# Designing a nanobody against a RelE/ParE family toxin

The target is a type II toxin-antitoxin system RelE/ParE family toxin.

Target sequence: MVRITIVRSLALEIKKKFSKSEANKILDLLYTLEESPSKGKTVGNVGGVIIRELKYKGFRFYFVTDGFVLNCMKEKELIDLLMHFVRMSDKRKQQKVIDEIKEVLRNIGPSGFV

Starting nanobody, numbered sequentially along the chain: QVQLVESGGSLVQPGGSLRLSCAASGRPISHYDVGWFRQAPGKEREFVAAIDSFDGTTNYADSAKGRFTLSRDNTKNTVYLQMNSLKPDDTAVYYCAAIYITWNPRLPEDYDYWGQGTQVTVSS

All structures and binding effects here are computed predictions, and however plausible, none has been measured.

1. Compared with the starting nanobody, does the p.Tyr100Ala/p.Asp110Glu mutant bind the target better? Prediction: No, binding declines. In the binder's CDR3 loop, Tyr100 lies against target Asn24, Leu27, Asp28 and Tyr31 and hydrogen-bonds to Asp28, while Asp110 only grazes target Lys20. The mutant has no reliable modelled pose. Losing the large ring is the likelier cause, though the two mutations are not tested separately.

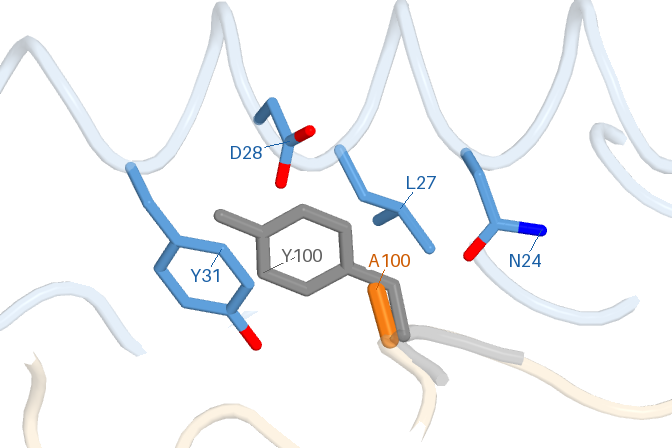
Position 100 in p.Tyr100Ala is shown by target Asn24, Leu27, Asp28 and Tyr31, with the old side chain gray, the new one orange and target residues blue. These views use one predicted model apiece and draw its polar contacts as dashes; the description keeps to bonds found in a majority of the models.

2. Does p.His31Val/p.Ile101Tyr strengthen the binder's hold on the target? Prediction: No, binding gets much weaker. Binder His31, in CDR1, rests on target Tyr31 and hydrogen-bonds to Glu34, while CDR3's Ile101 packs against target Lys15 and Leu27. The mutant cannot be placed with confidence. Valine cannot make histidine's side-chain hydrogen bond, and tyrosine may push a hydroxyl into a greasy site.

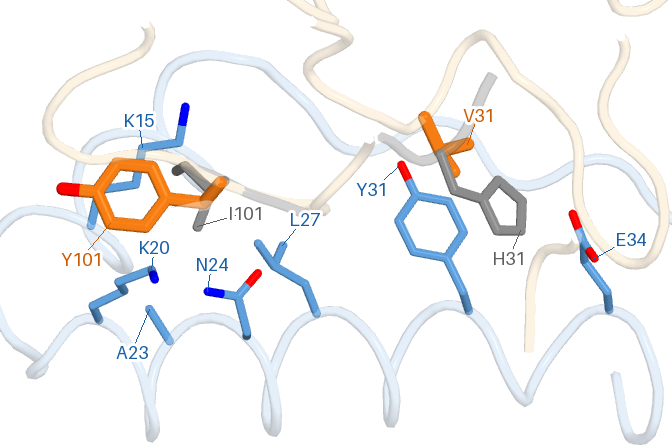
The p.His31Val/p.Ile101Tyr sites appear with target Lys15, Leu27, Tyr31 and Glu34.

3. How does affinity change with p.His31Arg/p.Ile101Asp? Prediction: Affinity falls sharply. No trustworthy pose emerges. Arginine could in principle pair with target Glu34, but it is longer and more flexible than histidine, and aspartate brings a charge to where isoleucine meets target Leu27. Either could be responsible.

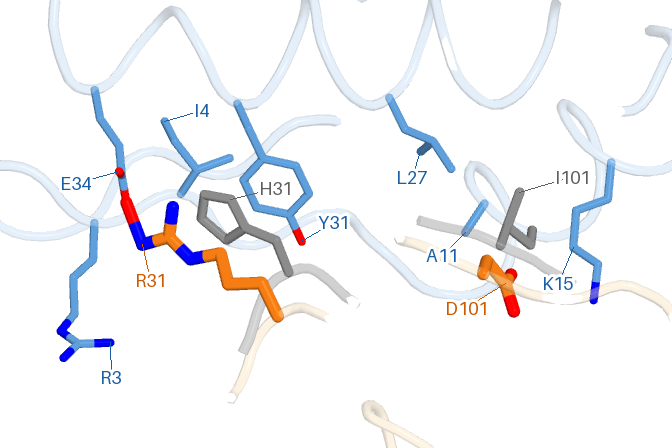
Target Ala11, Lys15, Leu27, Tyr31 and Glu34 are drawn around p.His31Arg/p.Ile101Asp.

4. Does p.Ile99Leu/p.Asp112Tyr weaken or strengthen the association? Prediction: It does neither. In CDR3, Leu99 packs against target Lys20 and Asn24 as isoleucine does. Tyr112 gives up the aspartate's salt bridge to Lys20 and finds no lasting contact, which suggests that this charge pair is dispensable here. The starting nanobody remains the best design so far.

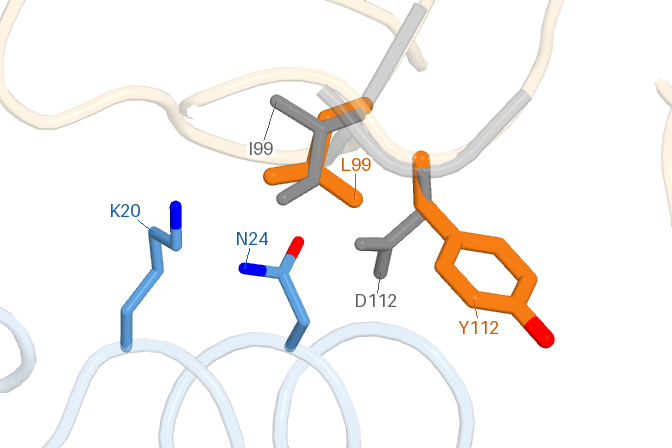
The p.Ile99Leu/p.Asp112Tyr sites are shown beside target Lys20 and Asn24.

5. Does p.His31Val/p.Ile101Ser bind better than the best design so far? Prediction: No, binding declines steeply. The pose is again uncertain. Small, polar serine would cover little of the target surface at Lys15 and Leu27. However, this mutant shares Val31 with mutant 2, so the loss of binder His31 could account for both results.

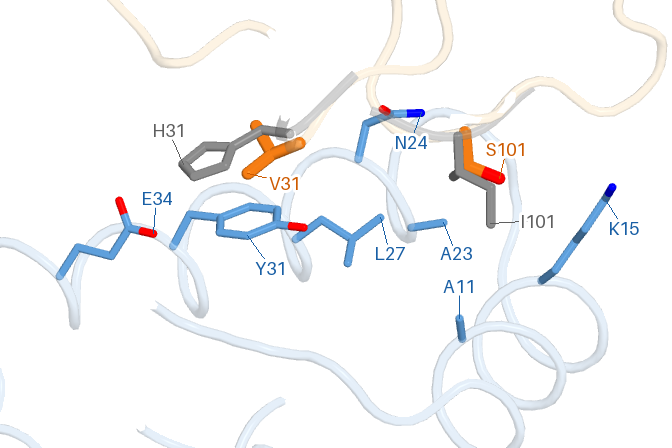
The p.His31Val/p.Ile101Ser mutant is laid onto the earlier design's pose, near target Lys15, Leu27, Tyr31 and Glu34.

6. Does p.His31Asp/p.Tyr100Trp tighten the binder's grip? Prediction: No, binding gets far weaker. There is no dependable pose to inspect. Aspartate at binder position 31 may repel target Glu34, and tryptophan, although aromatic, is bulkier than tyrosine and lacks its hydroxyl for bonding to target Asp28.

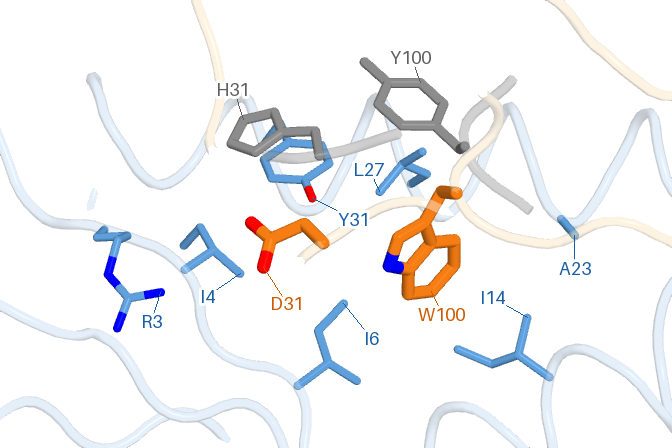
The p.His31Asp/p.Tyr100Trp sites appear with target Ile6, Ile14, Leu27 and Tyr31.

7. What happens to affinity with p.Phe54Leu/p.Ile99Val? Prediction: Affinity holds steady. In CDR2, Phe54 packs against target Ala11, whereas Leu54 only brushes Ile6, Arg8 and Ala11. Val99 just reaches target Lys20. The backbone hydrogen bonds from binder residues 100 and 101 to target Asn24, and from 109 to Lys20, disappear, while binder Asp112 gains a hydrogen bond to Asn24. CDR3 seems able to rearrange at little cost, but the mutant is not kept.

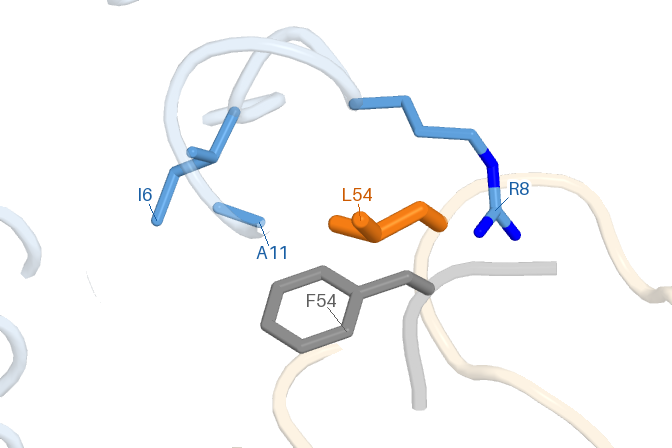
The p.Phe54Leu site is shown with target Ile6, Arg8 and Ala11.

8. Is the association weakened or strengthened by p.Asp55Glu/p.Ile99Ala? Prediction: It is strengthened. In CDR2, the longer Glu55 keeps the salt bridge to target Arg8 and also packs against it. Ala99 scarcely touches target Lys20, and CDR3 trades the same hydrogen bonds as in mutant 7. In addition, the backbone of binder Ile101 bonds to Lys20, and binder Trp103 bonds to the backbone of target Lys15. A small residue at 99 may let the loop settle, though neither mutation can take sole credit. Both carry forward in the new best design so far.

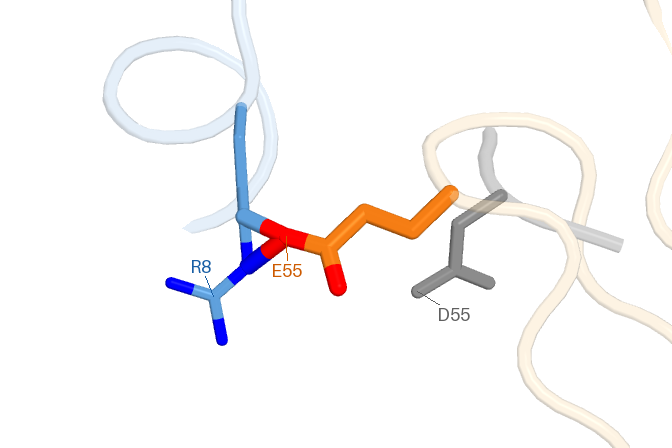
The p.Asp55Glu site is drawn next to target Arg8.

9. Does p.Ser30Asn/p.Asp112Ser improve on the best design so far? Prediction: No, binding declines markedly. Before the change, CDR1's Ser30 hydrogen-bonds to target Arg3, and binder Asp112 engages both Lys20 and Asn24 of the target. Afterwards, the pose is unresolved. Asp112 may matter more in the rearranged loop than it did in mutant 4, or the larger Asn30 may fit poorly.

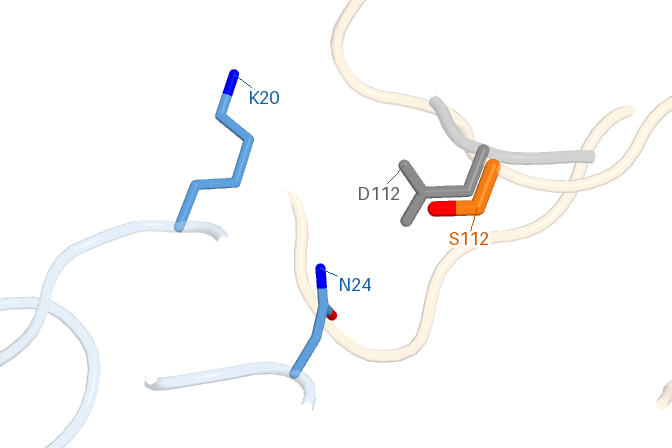
The p.Asp112Ser site appears with target Lys20 and Asn24.

10. Does p.Pro28Leu/p.Glu109Ser strengthen the hold on the target? Prediction: No, binding stays roughly where it was. CDR1's Pro28 skims target Arg3 and Glu34, while Leu28 packs against Arg3. Binder position 109 has no persistent contact with either side chain. These look like tolerant positions, and neither mutation is kept.

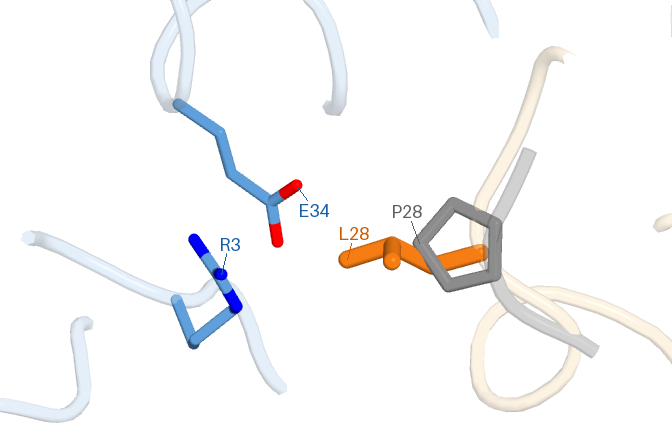
The p.Pro28Leu site is shown near target Arg3 and Glu34.

11. What change in affinity follows p.Arg27Tyr/p.Glu55Ser? Prediction: Affinity is essentially unchanged. In the best design so far, CDR1's Arg27 only grazes target Tyr31, and Tyr27 makes no stable contact. Ser55 loses the salt bridge and most of the packing with target Arg8, so that pairing appears to contribute little. Neither mutation carries forward.

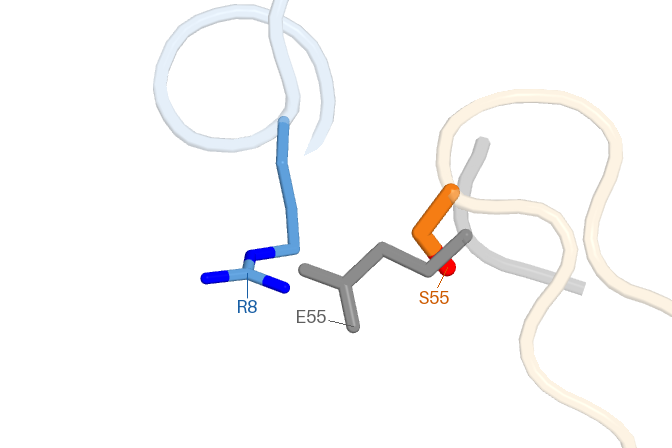
The p.Glu55Ser site is drawn beside target Arg8.

12. Does p.Tyr100Met/p.Asp112Ser weaken or strengthen the association? Prediction: It weakens it. Met100 still lies against target Leu27, Asp28 and Tyr31, but loses the Asn24 contact and the hydrogen bond to Asp28. Ser112 loses the aspartate's bonds to target Lys20 and Asn24. Binder Ile101 picks up target Ala23 but drops its backbone bond to Lys20. Nonpolar packing apparently cannot make up for these polar contacts.

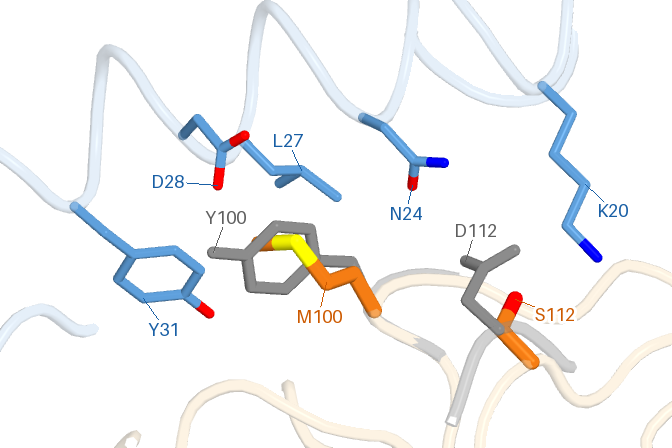
Target Lys20, Asn24, Leu27, Asp28 and Tyr31 are drawn around p.Tyr100Met/p.Asp112Ser.

13. Compared with the best design so far, does p.Tyr100Pro/p.Thr102Ser bind better? Prediction: No, binding drops a long way. No credible pose is found. Proline removes the aromatic ring and restricts the CDR3 backbone. Binder Thr102 bonds to target Lys15 through its backbone, which serine could also do, so proline is the stronger suspect.

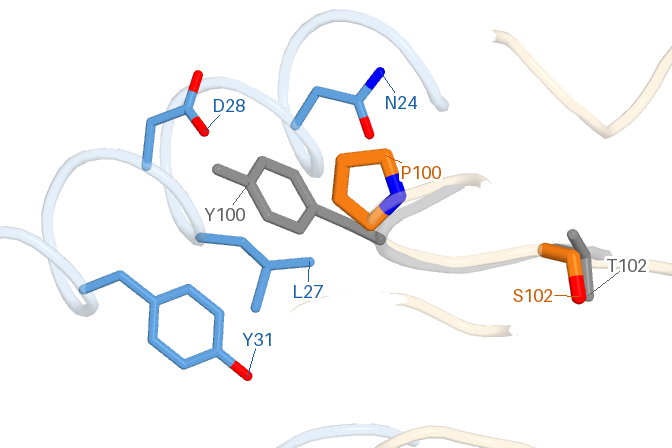
The p.Tyr100Pro/p.Thr102Ser sites appear with target Asn24, Leu27, Asp28 and Tyr31.

14. Does p.Ser53Ala/p.Ile101Phe give the binder a firmer hold? Prediction: Yes, it strengthens binding. Phe101 keeps isoleucine's contacts with target Lys15 and Leu27 and its backbone bond to Lys20, and also reaches Ala11, Ile14 and Ala23. Binder Trp103 loses touch with target Ser19. Position 53, in CDR2, makes no lasting contact before or after, so the gain probably comes from the ring filling a nonpolar site between target helices. Tyrosine in mutant 2 differs by a hydroxyl, but it also came with the loss of binder His31. Both new mutations join the best design so far.

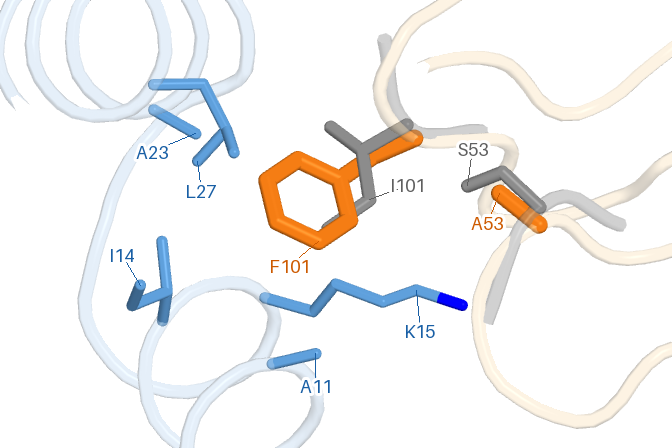
The p.Ser53Ala/p.Ile101Phe close-up includes target Ala11, Ile14, Lys15, Ala23 and Leu27.

15. How does affinity respond to p.Asp33Ser/p.Tyr111Trp? Prediction: Affinity rises. Neither binder position, 33 in CDR1 or 111 in CDR3, touches the target steadily before or after. Elsewhere, binder Glu55 exchanges its salt bridge with target Arg8 for packing against Leu12. The contacts do not explain the gain, which may come from an effect on loop shape. Both mutations carry forward.

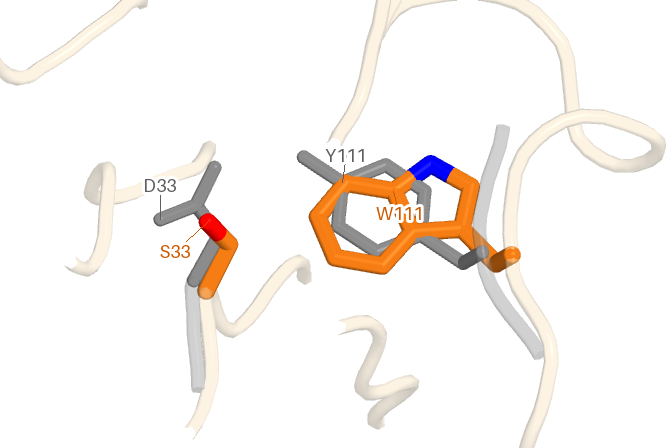
The p.Asp33Ser/p.Tyr111Trp sites are shown, with no target residue close enough to draw.

16. Does p.Tyr100Lys/p.Phe101Leu weaken or strengthen the association? Prediction: It weakens it greatly. Lys100 forms a salt bridge with target Asp28 and still meets Leu27, but loses Asn24 and Tyr31. Leu101 keeps target Lys15 and Leu27 but no longer reaches Ala11, Ile14 or Ala23. Binder Pro28, Glu55 and Asp112 also lose contacts. One new charge pair seems a poor substitute for two well-seated rings.

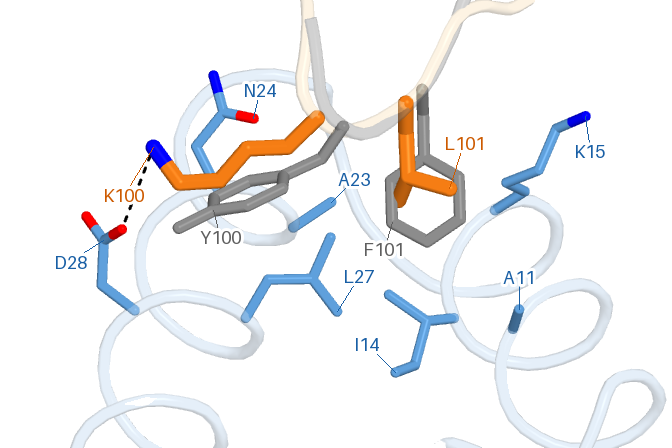
The p.Tyr100Lys/p.Phe101Leu sites appear with target Ala11, Ile14, Lys15, Ala23, Asn24, Leu27 and Asp28.

The best design overall is mutant 15, which carries p.Asp33Ser/p.Ser53Ala/p.Asp55Glu/p.Ile99Ala/p.Ile101Phe/p.Tyr111Trp. It is predicted to bind far better than the starting nanobody, with moderate confidence in the modelled interface.

Final sequence: QVQLVESGGSLVQPGGSLRLSCAASGRPISHYSVGWFRQAPGKEREFVAAIDAFEGTTNYADSAKGRFTLSRDNTKNTVYLQMNSLKPDDTAVYYCAAAYFTWNPRLPEDWDYWGQGTQVTVSS

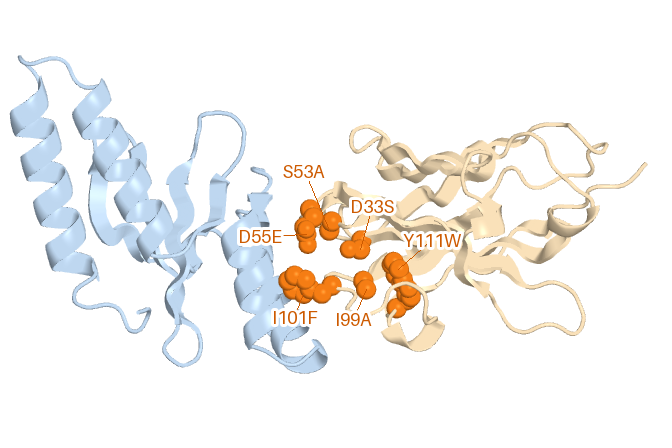
The whole final complex shows the target in pale blue and the binder in pale orange, with side chains that differ from the start as orange spheres.

What does this target want from a binder? The predictions favor two neighboring aromatic residues in CDR3. Tyr100 covers the target helix from Asn24 to Tyr31 and hydrogen-bonds to Asp28, while Phe101 fills the site lined by target Ala11, Ile14, Lys15, Ala23 and Leu27. Around them, the favored design keeps binder His31 against target Tyr31 and Glu34, Trp103 against Lys15 and Lys20, and an acidic Asp112 by Lys20 and Asn24. A small side chain suits binder position 99, and positions 27, 28, 54, 55 and 109 tolerate the substitutions tried.

Because every mutant changes two residues, the cautions are inferences. The predictions argue against replacing binder Tyr100 or His31, putting a small or polar residue at 101, shortening Asp112 to serine, or giving up broad aromatic packing for a single salt bridge.